# Designing an antibody Fv against a Vibrio helix-turn-helix protein

The target is a helix-turn-helix protein from Vibrio: MNFTQQDTEALYRVWMSQKAKMHITQMEVAKQLNLSQIELSNRLNGNLPLDVNFLDRFCKLLHINPSHHLPSLKSPTEQASSNERLFNTKLTVDGDITNIRVDGNQVTIEYRL

The starting Fv, with heavy (H:) and light (L:) chains each numbered sequentially: VH: EVQLQQSGAELVKPGASVKLSCTASGFSITSAKMHWVKQRPEQGLEWIGRISIFYGDIKYDPKFQGKATITADTSSNTAYLQLSSLTSEDTAVYYCARMVNDPYWGQGTTLTVSS VL: DIVLTQSQKFMSTSVGDRVSVTCKASQNVDKVFAWYQQKPGQSPKALIYSASSRYSGVPDRFTGSGSGTDFTLTISNVQSEDLAEYFCQQSLNGIGTFGGGTKLEIK

Computed backbone of the complex, before any changes:
Amino acid sequence: MNFTQQDTEALYRVWMSQKAKMHITQMEVAKQLNLSQIELSNRLNGNLPLDVNFLDRFCKLLHINPSHHLPSLKSPTEQASSNERLFNTKLTVDGDITNIRVDGNQVTIEYRL
Amino acid sequence: EVQLQQSGAELVKPGASVKLSCTASGFSITSAKMHWVKQRPEQGLEWIGRISIFYGDIKYDPKFQGKATITADTSSNTAYLQLSSLTSEDTAVYYCARMVNDPYWGQGTTLTVSS
Amino acid sequence: DIVLTQSQKFMSTSVGDRVSVTCKASQNVDKVFAWYQQKPGQSPKALIYSASSRYSGVPDRFTGSGSGTDFTLTISNVQSEDLAEYFCQQSLNGIGTFGGGTKLEIK
């Protein structure tokens, strides 16, 4: 399996989040995985390619599901959904909404007071 | 599918500056580390440096500190190498490359520094 | 500053032979190490990453070995298309350094 830099970037984002949540250091992770700090640092920073063995051990230690994060491991349906940046917007109107229409990138909301 | 298209050959005078370009297609340079490598005849490959937009850093070989400036323009998907205070020692082919993950090298740009 | 030394500048071999290209790092670079092939008139091509792993599409007759400071690229059953210059590279902490290169001639 060939991983991309997008996979490494995704892993790095999750690593930064899990590091903060678990209060664990990169040094502690390296120790627990029996890796040098050199190897761990260079894999997370994209100076060494990811491999399946490293990814499995790293993610199990940090309670990460890599298939939910790494583009190369997502199903075609999840991959299409997650390759987009998703935003949500909540609107509150002063009245009763009577109709909502979507036209490309525009939403029309009809409402009565 | 992946391509790195480098700018054309350059003939410049000593003391001038030059800016070489490398335009990526088939991937975004925001999701790659873009490297520059110098190759003089009979002297092999010399790593100049690389830029990583995602990790937010630029690194240079100490020999090229002050000589080379690496930049990128994400809107044109193009990496740049600027070389200053040119001398005959700067005459070489310059490659841009993506390394580590799915490596790919550009075709090279020949720079000739001659009076 | 990490220096990579390829003590063999030129090597000559025959089709079917086994040849080994060596590279020594001045400091421990762990497995943050790669091998490149450059055929005459072409851009370099990556062969090996992480000291011993082949990139996709690289024939299995190319094997990398070593870690730390001593690294070897072995080409078994040499083919005529293996005529090239071979470069080692370390990239510890994102700072790449190439060796001086080893030119392989095929008789």

All structures and outcomes below are computed, and none has been confirmed by experiment.

## L:Tyr49Thr

The framework residue L:Tyr49 rests against the target's Pro49 (target residues carry no prefix). With threonine here, the modelled interface improves greatly, and this mutant becomes the best design so far.

Threonine keeps the proline contact, while H:Asn101 gains a hydrogen bond to Gln5 and H:Lys33 loses one. The smaller side chain may let the Fv settle differently, but the contacts do not explain so large a gain.

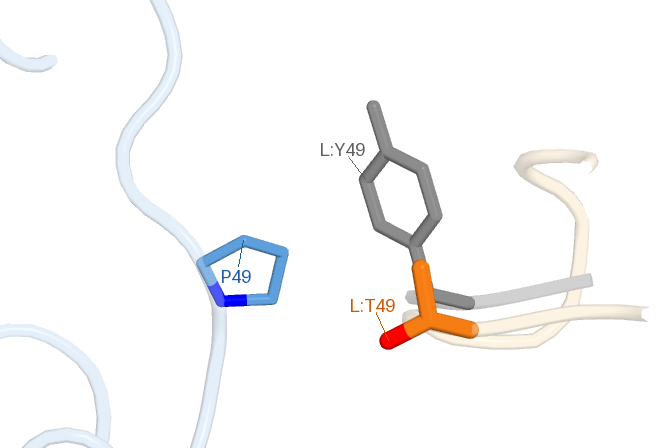
L:Tyr49Thr beside the target's Pro49, with the old side chain gray, the new one orange and target residues blue. Throughout, dashed lines are the polar contacts of just the one model drawn; the discussion ignores those that don't recur across predictions.

## H:Phe54Lys

In CDR-H2, H:Phe54 lies against Glu9, Tyr12 and Arg13 of a target helix. Lysine is predicted to be harmful.

It forms a salt bridge with Glu9 but sits near the positive Arg13, and H:Ser31 loses its hydrogen bond to Glu9. A flat ring probably suits this mixed-charge surface better.

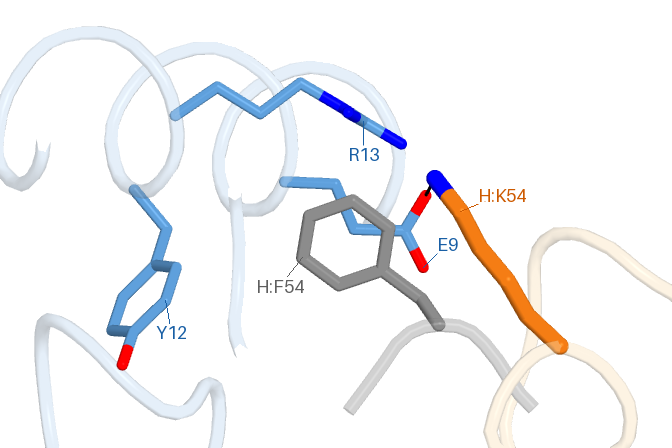
H:Phe54Lys with Glu9, Tyr12 and Arg13.

## L:Ser50Arg and L:Gly94Asn

L:Ser50 in CDR-L2 grazes Leu48 and Pro49, and L:Gly94 in CDR-L3 just reaches Asn42 and Asn47. Together, the substitutions are predicted to destabilize the complex severely.

L:Asn94 hydrogen-bonds to Asn47. L:Arg50 pairs with Glu39 but approaches Arg43, and L:Lys31 loses its own salt bridge to Glu39. Competition for that glutamate or crowding at the former glycine could be responsible.

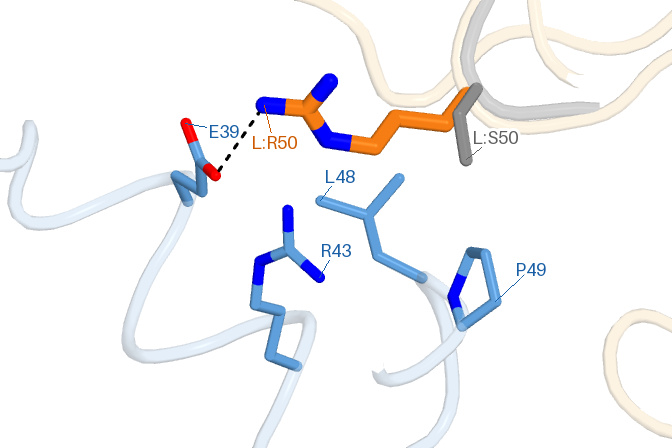
L:Ser50Arg with Glu39, Arg43, Leu48 and Pro49.

## H:Ser31Glu and L:Gly94Ala

H:Ser31 in CDR-H1 touches Gln6 and hydrogen-bonds to Glu9, while L:Gly94 skirts Asn42 and Asn47. This mutant is predicted to bind much worse.

H:Glu31 hydrogen-bonds to Gln6 instead of Glu9, which it would tend to repel, and L:Ala94 only brushes Asn47. Either substitution could carry the cost.

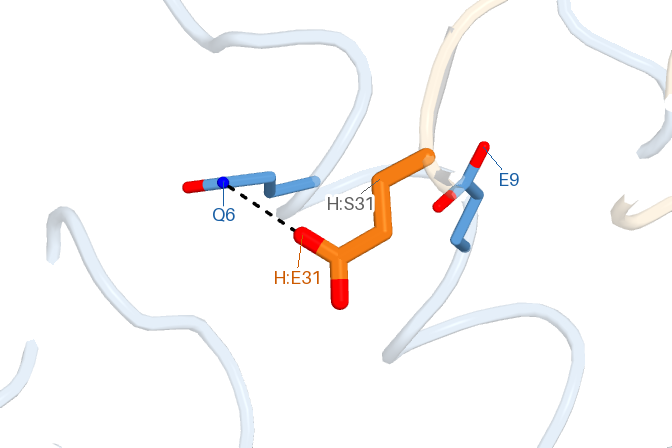
H:Ser31Glu with Gln6 and Glu9, the old binder overlaid on the new pose.

## H:Ser31Phe and L:Thr49Val

Here phenylalanine replaces the serine beside Gln6 and Glu9, and valine replaces the threonine against Pro49. The modelled interface deteriorates sharply.

The Fv can no longer be placed reliably, so its new contacts are unknown. Both substitutions remove a hydroxyl and one adds considerable bulk, but their effects cannot be separated.

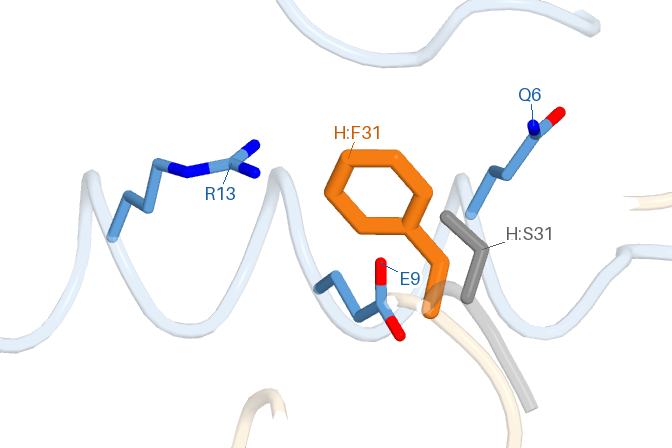
H:Ser31Phe with Gln6, Glu9 and Arg13, the mutant overlaid on the earlier design's pose.

## H:Asn101Val and L:Thr49Pro

H:Asn101 in CDR-H3 touches Thr4 and hydrogen-bonds to Gln5, and L:Thr49 meets Pro49. The pair of substitutions is predicted to be harmful.

H:Val101 contacts Thr4, Gln5 and Gly46 without that hydrogen bond, while L:Pro49 still touches the target's proline. The lost bond may matter, as may strain from a proline in the framework.

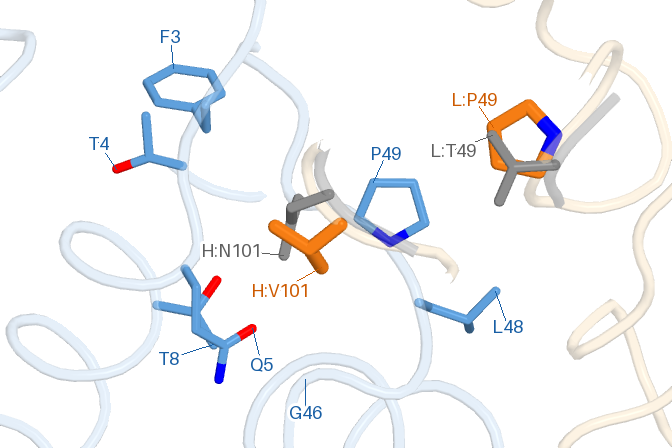
H:Asn101Val and L:Thr49Pro with Phe3, Thr4, Gln5, Thr8, Gly46, Leu48 and Pro49.

## H:Ser31Thr

This substitution adds just a methyl group to the serine that contacts Gln6 and Glu9. The mutant is predicted to bind worse.

Threonine still touches Gln6 but loses the hydrogen bond to Glu9. Its branch probably keeps the hydroxyl from pointing the right way.

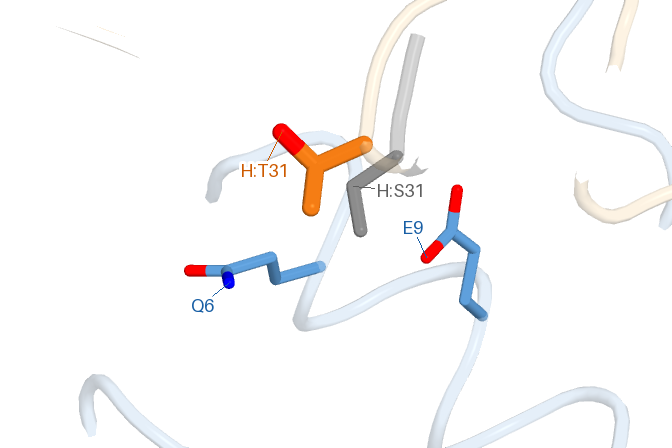
H:Ser31Thr with Gln6 and Glu9.

## H:Tyr55Lys

H:Tyr55 in CDR-H2 sits against Tyr12 and Asn45 and hydrogen-bonds to the Leu44 backbone. Lysine is predicted to destabilize the complex.

It gives up those contacts for a salt bridge with Asp103, and the hydrogen bonds from H:Ser31 to Glu9 and H:Lys33 to Asn47 disappear. The ring seems to help position its neighbours.

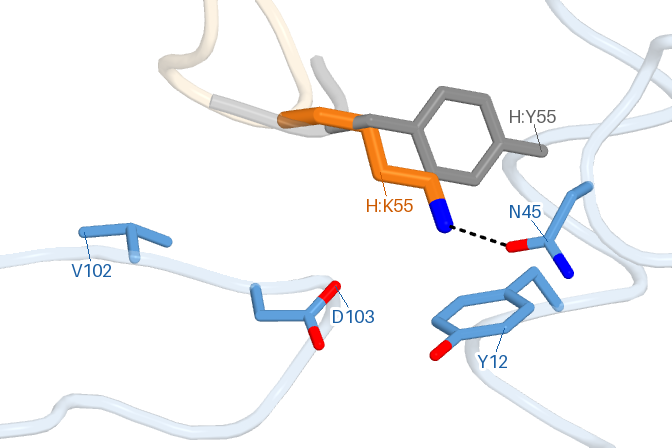
H:Tyr55Lys with Tyr12, Asn45, Val102 and Asp103, the old binder overlaid on the new pose.

## L:Asn28Val

L:Asn28 in CDR-L1 has only a glancing contact with Ile38. With valine, the modelled interface deteriorates.

Valine finds no consistent partner, while L:Asp30 loses its packing against Ile38 and L:Lys31 its packing against Glu39. The asparagine may support the loop's shape.

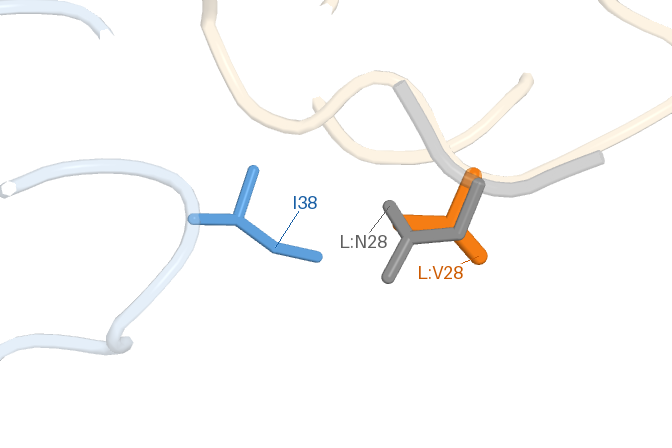
L:Asn28Val with Ile38.

## L:Lys31Tyr

L:Lys31 in CDR-L1 forms a salt bridge with Glu39, close to the positive Arg43. Tyrosine is predicted to be very harmful.

It hydrogen-bonds to both residues and touches Leu48, but L:Asp30 loses hold of Ser36 and Ile38. The lysine's charge probably matters, perhaps partly by offsetting repulsion between L:Asp30 and Glu39.

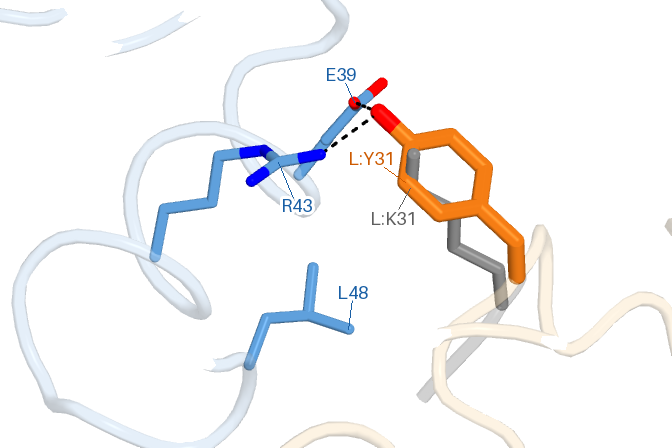
L:Lys31Tyr with Glu39, Arg43 and Leu48.

## H:Asn101Gly and L:Gly94Ile

This mutant removes the side chain that meets Thr4 and Gln5, and adds one to the glycine near Asn42 and Asn47. It is predicted to bind far worse.

No dependable binding pose emerges. Every mutant replacing L:Gly94 has fared very poorly, which suggests a need for glycine, although each carried a second substitution.

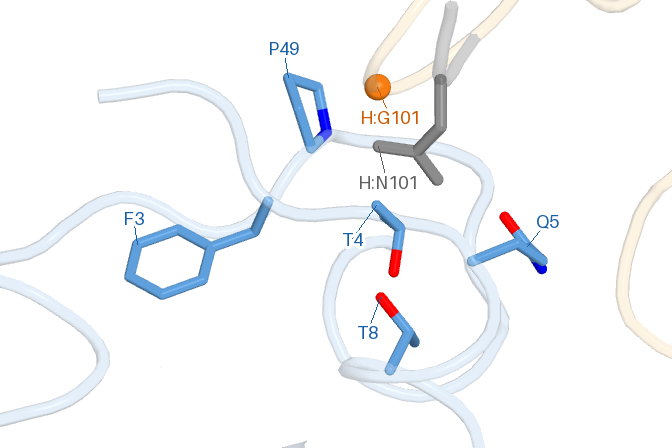
H:Asn101Gly with Phe3, Thr4, Gln5, Thr8 and Pro49.

## H:Tyr55Arg

Arginine takes the place of the tyrosine that contacts Tyr12, Leu44 and Asn45. The substitution is predicted to be harmful.

Arginine keeps all three partners and adds a salt bridge with Glu9. As with lysine, however, H:Ser31 and H:Lys33 lose hydrogen bonds and H:Phe54 leaves Tyr12. A positive charge here appears to unsettle the surrounding contacts.

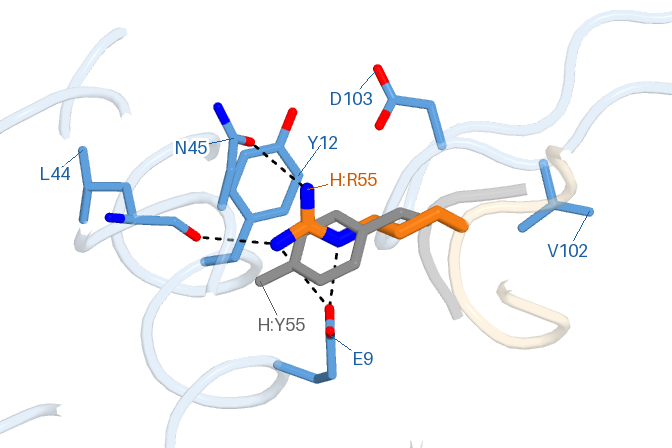
H:Tyr55Arg with Glu9, Tyr12, Leu44, Asn45, Val102 and Asp103, the old binder overlaid on the new pose.

## H:Lys33Leu and H:Asn101Tyr

H:Lys33 in CDR-H1 hydrogen-bonds to Asn47 and the Asn45 backbone, while H:Asn101 meets Thr4 and Gln5. These substitutions are predicted to stabilize the complex, and both enter the best design so far.

Leucine makes only faint contact. Tyrosine spreads across Phe3, Thr4, Gln5 and Pro49, hydrogen-bonding to Thr8 and the Leu50 backbone. That reach is a plausible source of the gain, but shedding the lysine's charge could also contribute.

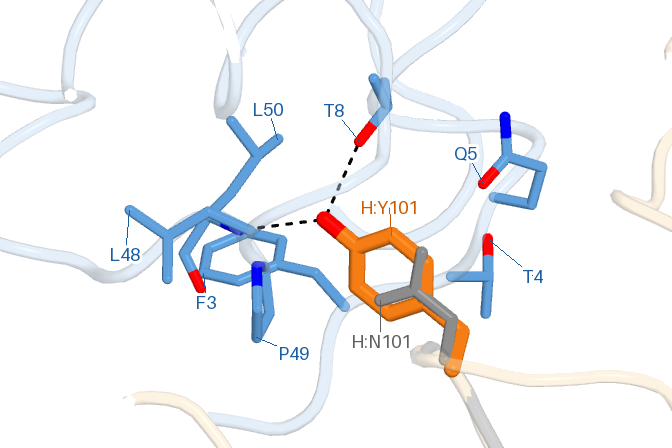
H:Asn101Tyr with Phe3, Thr4, Gln5, Thr8, Leu48, Pro49 and Leu50.

## H:Leu33Tyr

H:Leu33 lightly brushes Gln5, Asn45, Gly46 and Asn47. With tyrosine, the mutant is predicted to bind worse.

The hydrogen bond to the Asn45 backbone returns, and H:Arg50 gains one to Asn47. These added contacts leave the decline unexplained.

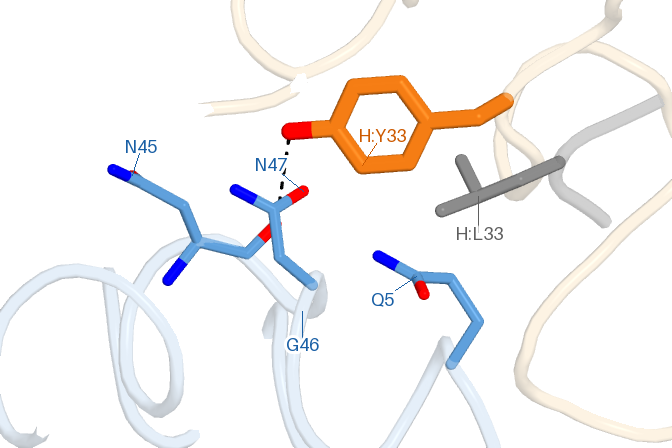
H:Leu33Tyr with Gln5, Asn45, Gly46 and Asn47.

## H:Tyr55Phe

This substitution removes the hydroxyl from the tyrosine that lies against Tyr12 and Asn45 and bonds to Leu44. It is predicted to be harmless, with no clear benefit, so tyrosine stays.

Phenylalanine keeps the packing and loses the hydrogen bond, suggesting that the ring does most of the work.

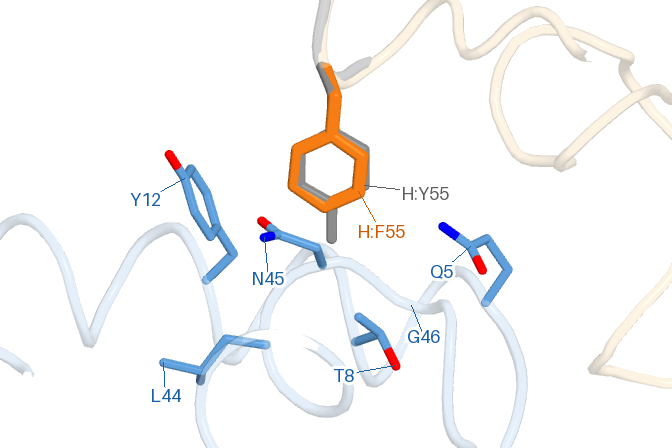
H:Tyr55Phe with Gln5, Thr8, Tyr12, Leu44, Asn45 and Gly46.

## L:Leu92Gly

L:Leu92 in CDR-L3 makes marginal contact with Ile38 and Asn42. Glycine is predicted to be helpful and joins the best design so far.

Its backbone hydrogen-bonds to Asn42, taking over from L:Asn93, and L:Ser91 now meets Asn47. Removing the side chain probably lets the loop fit more closely.

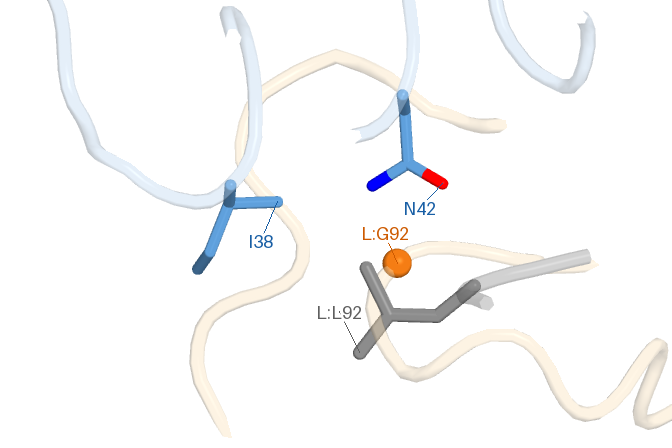
L:Leu92Gly with Ile38 and Asn42.

## H:Tyr55Trp and L:Ser50Asn

H:Tyr55 contacts Tyr12, Leu44 and Asn45, while L:Ser50 grazes Leu48 and Pro49. With both replaced, the modelled interface deteriorates.

Tryptophan keeps the old partners and adds Gln5, Thr8, Glu9 and Gly46, and L:Asn50 meets Leu48. Yet L:Val32 and L:Ser91 both lose Asn47. Either larger side chain might shift the light chain away from it.

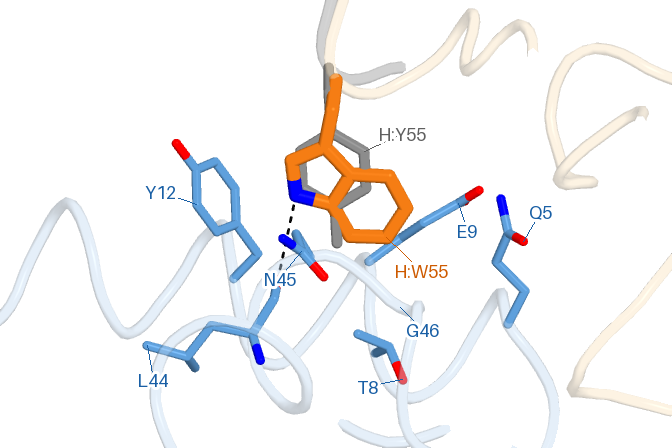
H:Tyr55Trp with Gln5, Thr8, Glu9, Tyr12, Leu44, Asn45 and Gly46.

## H:Tyr101Trp

H:Tyr101 covers Phe3, Thr4, Gln5 and Pro49 and hydrogen-bonds to Thr8 and Leu50. Tryptophan is predicted to destabilize the complex.

It retains only Thr4 and Gln5 and makes neither hydrogen bond. The site seems to suit tyrosine's narrower ring and terminal hydroxyl.

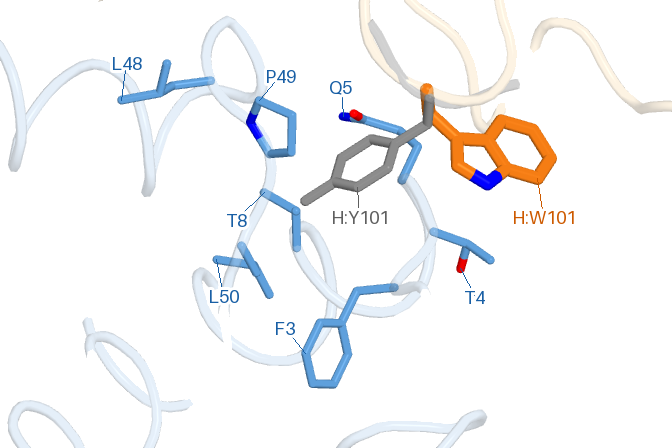
H:Tyr101Trp with Phe3, Thr4, Gln5, Thr8, Leu48, Pro49 and Leu50.

## The final design and what the target wants

The best design overall carries H:Lys33Leu, H:Asn101Tyr, L:Tyr49Thr and L:Leu92Gly. It has a confidently modelled interface and is predicted to bind far better than the starting Fv.

Its sequences are: VH: EVQLQQSGAELVKPGASVKLSCTASGFSITSALMHWVKQRPEQGLEWIGRISIFYGDIKYDPKFQGKATITADTSSNTAYLQLSSLTSEDTAVYYCARMVYDPYWGQGTTLTVSS VL: DIVLTQSQKFMSTSVGDRVSVTCKASQNVDKVFAWYQQKPGQSPKALITSASSRYSGVPDRFTGSGSGTDFTLTISNVQSEDLAEYFCQQSGNGIGTFGGGTKLEIK

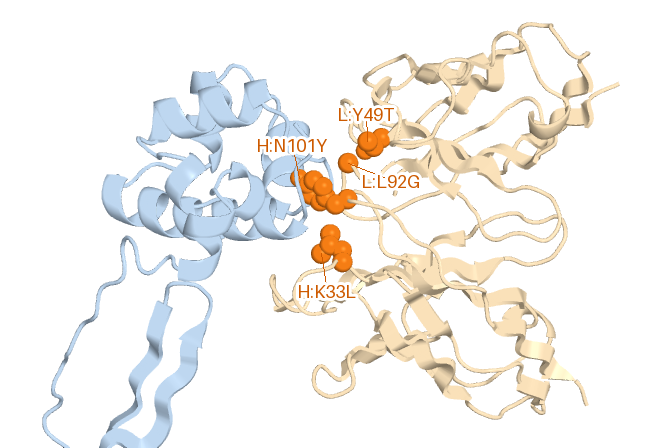
The whole final complex, with the target pale blue, the binder pale orange and side chains that differ from the start as orange spheres.

On the heavy chain, the predictions favor aromatic rings: H:Phe54 against Glu9, Tyr12 and Arg13, tyrosine or phenylalanine at H:55 against Tyr12 and Asn45, and H:Tyr101 reaching Thr8 and Leu50. They also favor the small hydroxyl of H:Ser31 beside Glu9, and leucine over tyrosine at H:33.

On the light chain, they favor the positive L:Lys31 opposite Glu39, the polar L:Asn28 in the same loop, threonine over tyrosine at L:49, and glycine at L:92 beside Asn42. Keeping L:Gly94 looks prudent, though the evidence comes only from paired substitutions.

The changes to avoid, according to the predictions, are positive charges at H:54 or H:55, larger side chains at H:31, and tryptophan at H:101. A new salt bridge or hydrogen bond is a poor guide by itself, since it often comes at the expense of neighbouring contacts.